A tryptophan, flanked by a phenylalanine and a tyrosine along one strand, is the landmark of this site on a putative cupin domain-containing protein from Pseudomonadota. The binder was a nanobody. All structures and binding effects here were predicted by computation, with nothing measured experimentally.

Target sequence: MSGNLFAGLPSAPEADEHFEQLHAGAGVRIERIVSTGQCSPPGFWYEQPDDEWVVLLSGSAQLRLADEAAPRMLRPGDWVFIPARARHRVEATDPEQVSVWLAVHLPAATV

Starting nanobody: EVQLVESGGGLVQPGGSLRLSCAASGFTFSTYAMAWYRQAPGKGRELVAGIRSSGRQLYADSVKGRFTISRDNAKNTLYLQMNSLRPEDTAVYYCAANERQGLFGVDYDHWGQGTLVTVSS

Folding the sequences together gives this model.
């Protein structure tokens, strides 16, 4: 099975981000995330038990980790490792271009 | 017929803990995003925590470090573990389900009837 991460993208801004699971197995999940200018609502944070490795492939974003004073400014090709249970939020995504993310979720180390 | 039935509410002292459950039937639970909302007297409903079918979890800042959302797809049940409860957590808590995977700013397909949580001395 194969595909293209830039296929089937929205042609206009939408109310919701698109989340597509591309693969799952052996505790690993791989998903594509497509943003058309959305951001995390004020006062909301993601936090989950798995590690996450995420790369921005198009567009732009501002990713905020709760323990950092300022958001990280992401351009295409930038990646971030988000440790398990680290609180994070997306403060902005590109208002004029589709932003495409590839996220890999990994089991956190148990020892 | 779709049903979402919350349980586990009650009266608890500040600093206490409760575990809410939401038993789901009548739809394919594992493919839906699930959420807990709450409504305090005289206020609108607000999102407390959400969990996508992928397991990605979202929390309101007001409950950070105190509440944990989880799901058991084998039992078709959504959970909310509430620790370090405060009087401002007093509300009716509602279970909600959304097939579109959106957690915020969307209409949910199904809602439960709610379970009351009262945090008081």
């Amino acid at each position: 099975m194969s595909g293209n991460l830039f296929a089937g993208l929205p042609s206009a801004p939408e109310a919701d981000e698109h989340f597509e699971q591309l693969h799952a197995g052996a505790g690993v999940r791989i998903e594509r995330i497509v943003s058309t200018g959305q951001c995390s609502p004020p006062g909301f944070w993601y936090e989950q038990p798995d590690d996450e490795w995420v790369v921005l492939l198009s567009g732009s974003a501002q990713l905020r980790l709760a323990d950092e004073a300022a958001p990280r400014m992401l351009r295409p090709g930038d990646w971030v490792f988000i440790p398990a249970r680290a609180r994070h939020r997306v403060e902005a995504t590109d208002p004029e271009q589709v932003s495409v993310w590839l996220a890999v979720h990994l089991p956190a180390a148990t020892v | 017929e779709v049903q979402l039935v919350e349980s586990g509410g009650g009266l608890v002292q500040p600093g206490g803990s409760l575990r809410l459950s939401c038993a789901a039937s009548g739809f394919t639970f594992s493919t839906y995003a699930m959420a807990w909302y709450r409504q305090a007297p005289g206020k609108g409903r607000e999102l407390v925590a959400g969990i996508r079918s992928s397991g990605r979890q979202l929390y309101a800042d007001s409950v950070k470090g105190r509440f944990t959302i989880s799901r058991d797809n084998a039992k078709n049940t959504l959970y909310l573990q509430m620790n370090s409860l405060r009087p401002e957590d007093t509300a009716v808590y509602y279970c909600a389900a959304n097939e579109r995977q959106g957690l915020f700013g969307v209409d949910y397909d199904h809602w439960g009837q709610g379970t009351l949580v009262t945090v008081s001395s």

Numbering is sequential along each chain and follows no antibody scheme. At the start, the binder's Gln57 and Tyr59 in CDR2 and its framework Asp61 made backbone hydrogen bonds to target Glu47, Trp45 and Gly43, respectively. Binder Arg56 formed salt bridges with target Glu31 and Glu52, while Phe104 in CDR3 rested against target Pro41 and Phe44. Each mutant was made from the running best, initially this nanobody.

## Mutant 1

Arg56 to Glu and Tyr59 to Leu, both in CDR2, left predicted affinity about level, so the starting design stayed. Glu56 gave up both salt bridges and sat near the like charge of target Glu52, although it lay against target Tyr46 and Gln48. Leu59 kept the backbone bond to target Trp45, which needs no particular side chain. The contacts don't explain why the charge reversal cost so little.

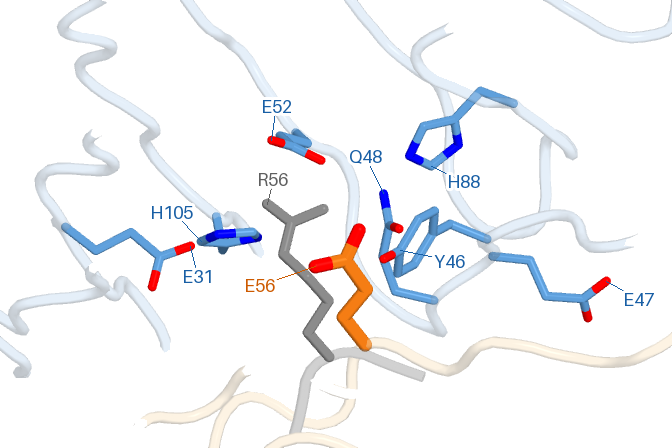
Arg56 to Glu near target Glu31, Tyr46 and Glu52, with the old side chain gray, the new one orange and target residues blue. Here and below, any dashes link polar atoms that lie close in one sampled model; only those that persist from model to model count as bonds in the text.

## Mutant 2

Gly105 to Ser and Val106 to Pro, in CDR3, raised predicted affinity and became the running best. Glycine had made no steady contact, whereas serine hydrogen-bonded to target Asp16, a natural partner for a hydroxyl. Proline only grazed that aspartate, as valine had, but either replacement may have stiffened the loop. Binder Arg56 also traded its bridge to target Glu31 for a hydrogen bond to target His88.

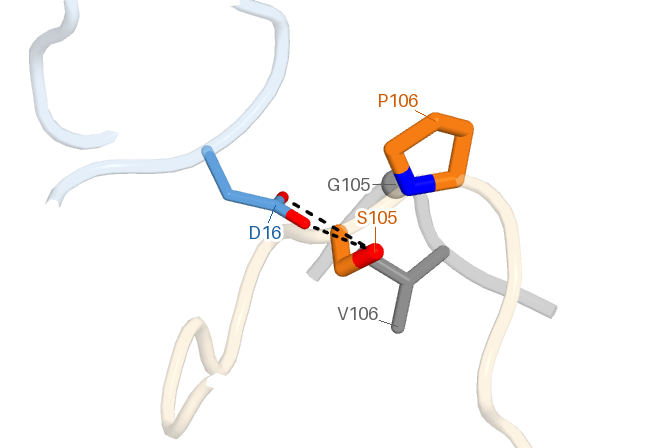
Gly105 to Ser and Val106 to Pro beside target Asp16.

## Mutant 3

With Phe104 to Arg and Ser105 to Thr, predicted binding was far weaker, and the pair was dropped. The phenyl ring had covered target Ser40, Pro41 and Phe44, a largely nonpolar patch that probably suits a charged group poorly. The complex could not be modelled reliably, leaving the new contacts unknown.

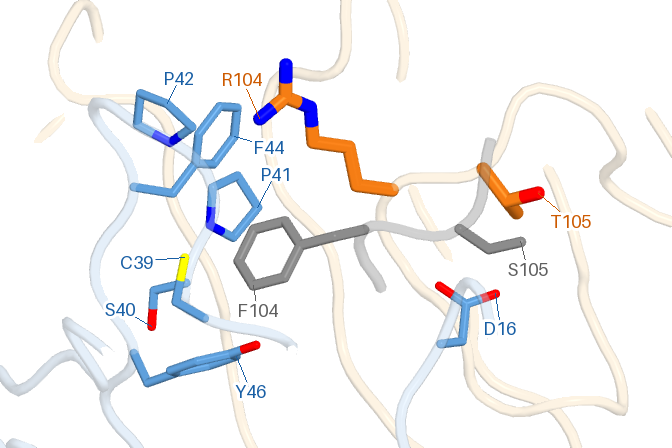
Phe104 to Arg and Ser105 to Thr, with target Asp16, Pro41 and Phe44.

## Mutant 4

Gln57 to His and Phe104 to Arg were strongly disfavored by the calculation and discarded. Gln57 had bonded to the backbone of target Glu47 and leaned on target Gln48. Again no dependable binding geometry emerged, which casts suspicion on the recurring arginine, although it was never tried alone.

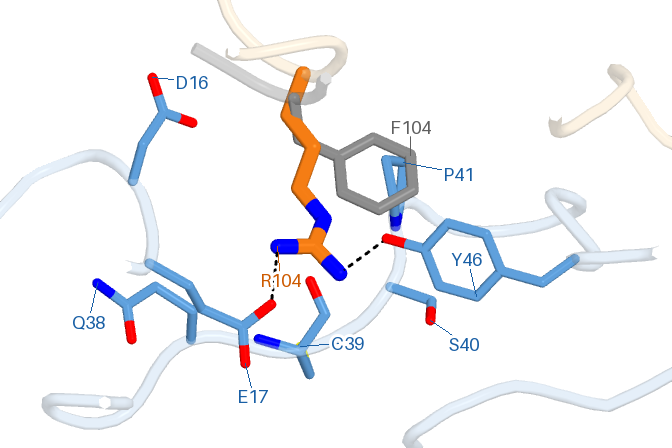
Phe104 to Arg among target Asp16, Ser40, Pro41 and Tyr46.

## Mutant 5

Arg52 to Ile in CDR2 and Phe104 to Leu in CDR3 made little difference in silico and were not adopted. Ile52 still touched target Phe19 but lost a salt bridge to target Glu31, which binder Ser54 and Arg56 engaged instead. Leu104 retained only Pro41 of the ring's target partners, while its backbone bonded to target Asp16. These gains may have offset the losses.

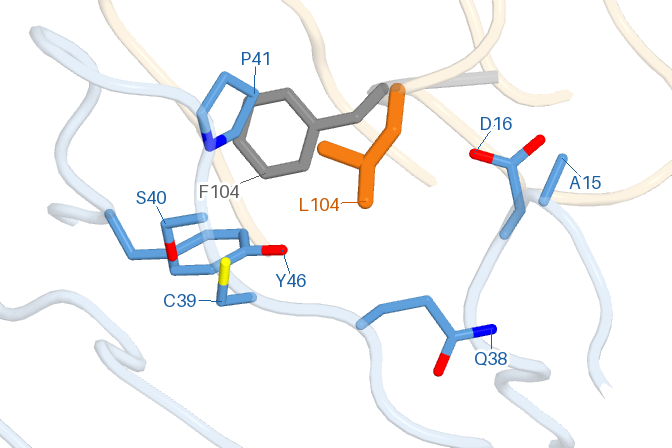
Phe104 to Leu near target Asp16, Ser40 and Pro41.

## Mutant 6

Predicted affinity fell sharply with Leu103 to Tyr and Phe104 to Glu, so neither was kept. Tyr103 only skimmed the target, much like leucine. Glu104 lost the ring's packing and brought a negative charge near target Asp16 and Glu17, making repulsion a likely part of the penalty.

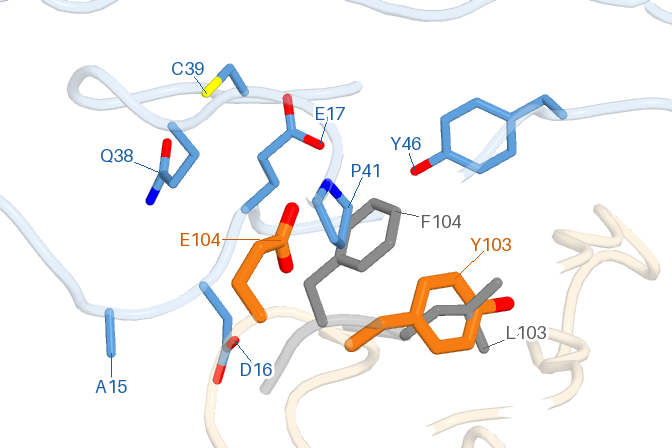
Leu103 to Tyr and Phe104 to Glu, with target Asp16, Glu17 and Tyr46.

## Mutant 7

Gln57 to Met and Gly102 to Ala outperformed the running best in silico and were carried forward. Met57 preserved the backbone bond to target Glu47 and now lay against that residue too. In CDR3, Ala102 settled against target Asp16, where glycine had only brushed target Phe19. Binder Arg56 also gained a hydrogen bond to target Gln48, and binder Phe104 reached target Tyr46. A closer fit in both loops is plausible, but the credit cannot be divided.

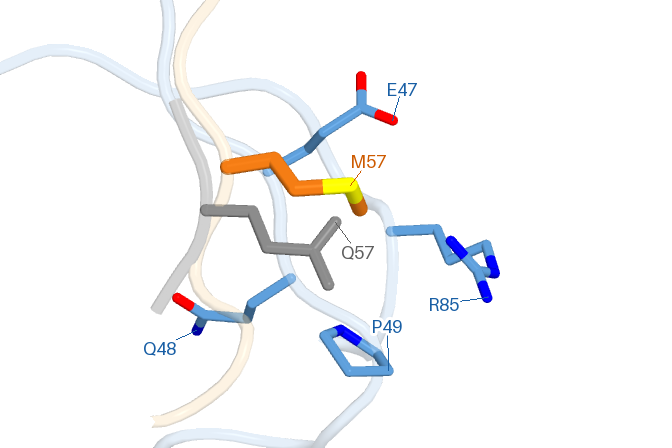
Gln57 to Met alongside target Glu47, Gln48 and Pro49.

## Mutant 8

Tyr59 to His and Ala102 to Ile were expected to hurt badly and were set aside. Tyr59 had rested on target Glu47, and Ala102 on target Asp16. A branched isoleucine might crowd a spot that accommodated a methyl group, but the mutant's placement was too uncertain to check this.

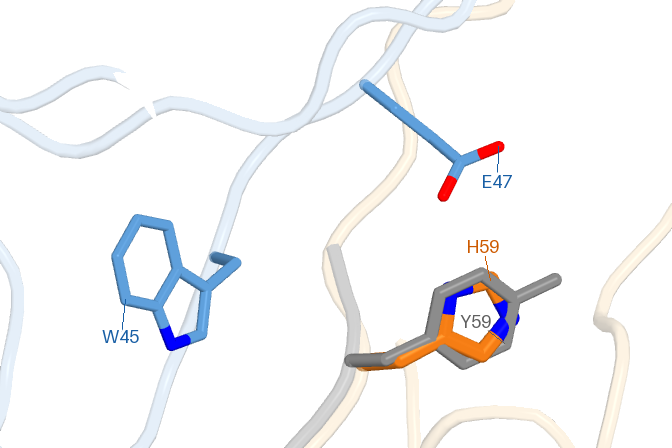
Tyr59 to His next to target Trp45 and Glu47.

## Mutant 9

Arg100 to Tyr and Phe104 to Met, both in CDR3, greatly weakened predicted binding and were not retained. They removed the arginine that paired with target Asp16 and the ring that spanned target Ser40, Pro41, Phe44 and Tyr46. Either loss could matter, and no trustworthy model showed what the new side chains did.

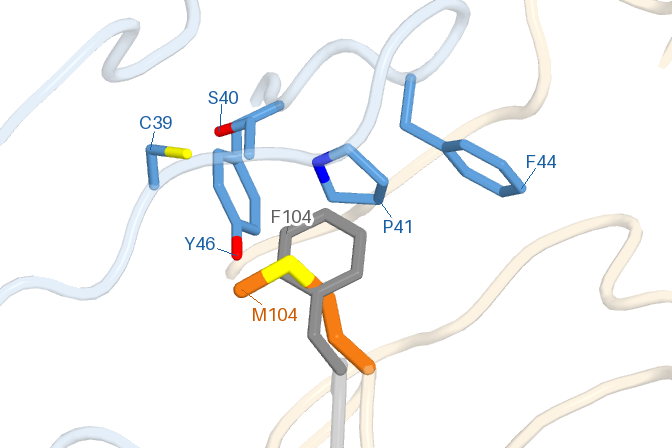
Phe104 to Met with target Ser40, Pro41, Phe44 and Tyr46.

## Mutant 10

The calculation heavily disfavored Arg56 to Asn with Gln101 to Met, leaving the running best unchanged. The shorter, neutral Asn56 held on to target Gln48 but lost target Tyr46, Glu52 and His88. In CDR3, Met101 scarcely reached target Phe19, where glutamine had packed. Since mutant 1 tolerated losing Arg56, the missing salt bridge alone is an unconvincing explanation.

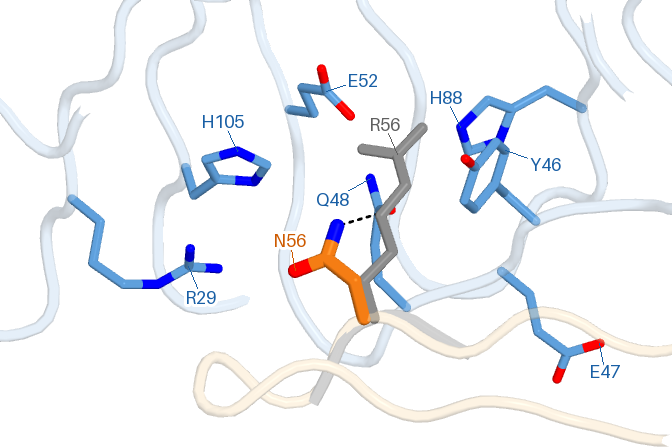
Arg56 to Asn among target Tyr46, Gln48, Glu52 and His88.

## Mutant 11

Arg100 to Ile and Ser105 to Val underperformed by a wide margin in silico and were dropped. The salt bridge and hydrogen bond to target Asp16 both vanished, and neither new residue found a lasting contact. Hydrocarbon side chains cannot donate hydrogen bonds to a carboxylate, which probably explains the decline.

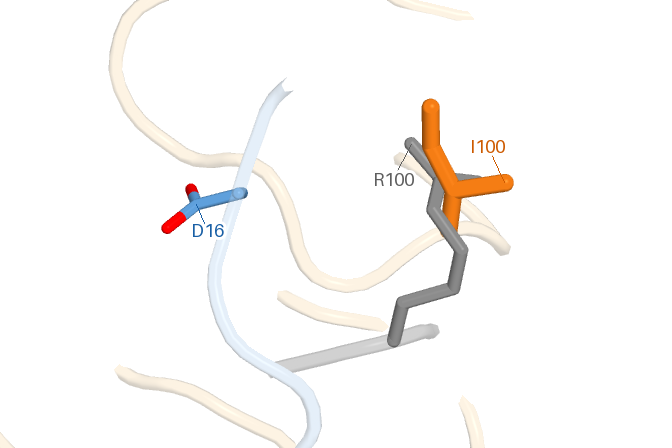
Arg100 to Ile beside target Asp16.

## Mutant 12

Arg100 to Asn and Ala102 to Asn also lowered predicted affinity steeply and went no further. Asn102 stayed against target Asp16 and added a hydrogen bond to it, but Asn100 had no stable partner. A neutral hydrogen bond apparently could not make up for the lost charge pair, though CDR2 contacts shifted as well.

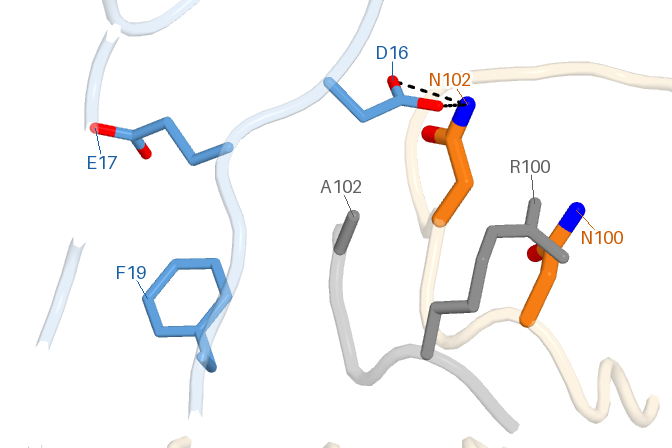
Arg100 to Asn and Ala102 to Asn, with target Asp16, Glu17 and Phe19.

## Mutant 13

After Leu58 to Met in CDR2 and Phe104 to Met, predicted binding was much weaker, and the running best stood. Met58 touched target Phe44, Trp45 and Tyr46 just as leucine had, whereas Met104 kept only target Pro41. That points toward position 104, where a flexible chain may cover the patch less well than a flat ring. It also lacked the backbone bond that Leu104 had gained in mutant 5.

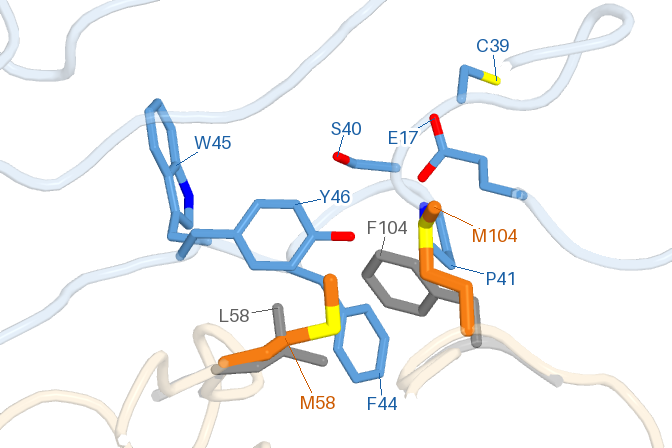
Leu58 to Met and Phe104 to Met, with target Pro41, Phe44, Trp45 and Tyr46.

## Mutant 14

Arg52 to Lys and Ser105 to Asp were expected to hurt, though less severely, and were not kept. Lysine preserved the contact with target Phe19, but Asp105 lost serine's hydrogen bond to target Asp16. Offering a carboxylate to another carboxylate seems the likelier problem.

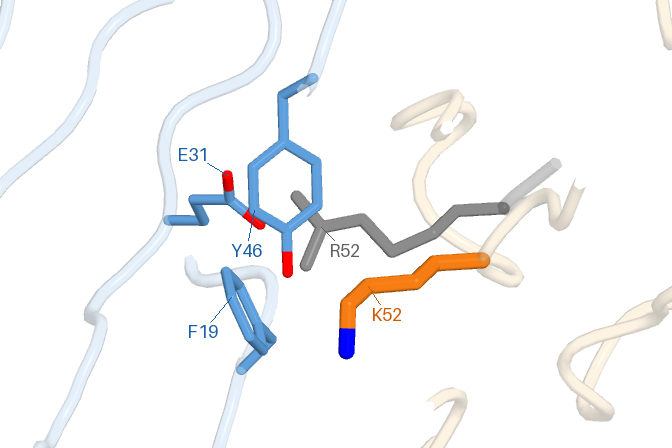
Arg52 to Lys near target Phe19, Glu31 and Tyr46.

## Mutant 15

Arg52 to Gln and Leu58 to Ala were favored by the calculation and became the running best. Both made less contact than before: Gln52 only grazed target Phe19, and Ala58 skimmed target Trp45 and Tyr46. Binder Arg56, however, left target Gln48 and His88, regained its salt bridge to target Glu31 and hydrogen-bonded to target His105. Removing nearby charge and bulk may have let it settle better, since the replaced residues' own contacts don't explain the gain.

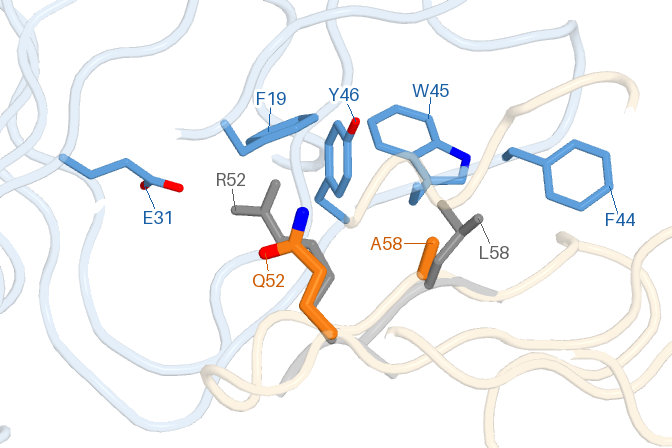
Arg52 to Gln and Leu58 to Ala, with target Phe19, Glu31, Trp45 and Tyr46.

## Mutant 16

Leu103 to Met and Phe104 to Tyr caused a large fall in predicted affinity and were discarded. Met103 gained packing against target Tyr46, but Tyr104 held only target Pro41. Binder Ser105 and Pro106 also lost target Asp16 and Ala15, respectively, suggesting that the added hydroxyl or the neighboring methionine displaced the loop.

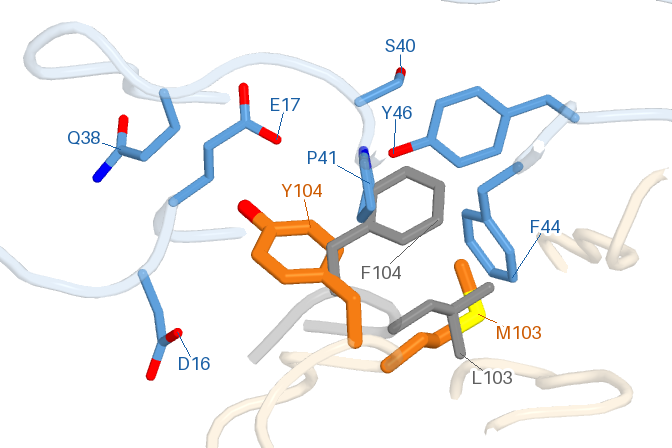
Leu103 to Met and Phe104 to Tyr, with target Asp16, Pro41, Phe44 and Tyr46.

## Mutant 17

Met57 to Val and Ala58 to Val underperformed badly in silico and were not adopted. Val57 kept the backbone bond to target Glu47 but stopped packing against it, while Val58 restored contact with target Phe44, Trp45 and Tyr46. The contacts hardly account for so large a drop, though adjacent beta-branched residues may have fitted awkwardly here.

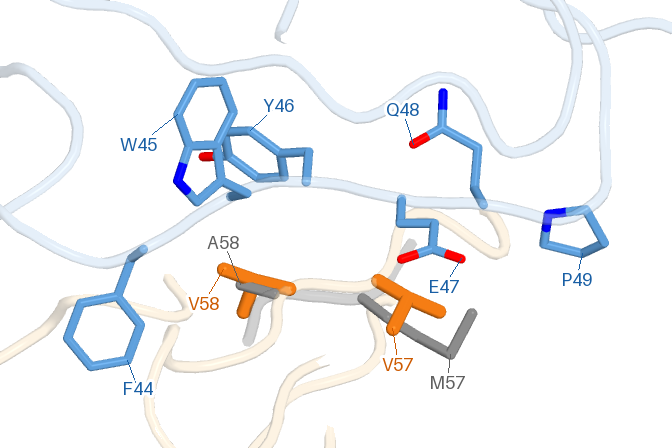
Met57 to Val and Ala58 to Val along target Phe44, Trp45, Tyr46 and Glu47.

## The overall best

Mutant 15 was the best design, with far stronger predicted binding than the start and a confidently modelled interface. It carried Arg52 to Gln, Gln57 to Met, Leu58 to Ala, Gly102 to Ala, Gly105 to Ser and Val106 to Pro.

Final nanobody: EVQLVESGGGLVQPGGSLRLSCAASGFTFSTYAMAWYRQAPGKGRELVAGIQSSGRMAYADSVKGRFTISRDNAKNTLYLQMNSLRPEDTAVYYCAANERQALFSPDYDHWGQGTLVTVSS

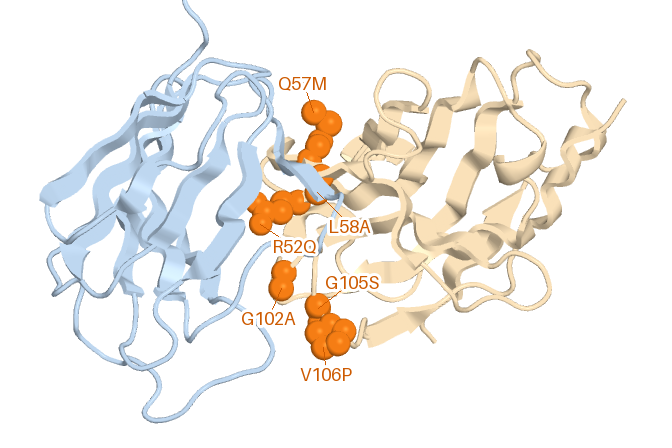
The final complex, with the target pale blue, the binder pale orange and side chains that differ from the start as orange spheres.

## What this target wants

Replacements came in pairs, so preferences at single positions remain inferences. The predictions favored a binder whose positions 57, 59 and 61 paired through the backbone with target Glu47, Trp45 and Gly43. Around that stretch they favored methionine at 57, small alanine at 58 together with neutral glutamine at 52, and Arg56 reaching target Glu31 and Glu52, although that arginine was not indispensable.

In CDR3, they favored phenylalanine at 104 over target Ser40, Pro41, Phe44 and Tyr46, with leucine the only alternative tolerated among those tried. Target Asp16 was best served by a positive charge at binder position 100, a small side chain at 102 and a serine hydroxyl at 105, followed by proline. The calculations argued against charge, methionine or tyrosine at 104, losing Arg100, bulk at 102, acidic or nonpolar side chains at 105, and paired valines at 57 and 58.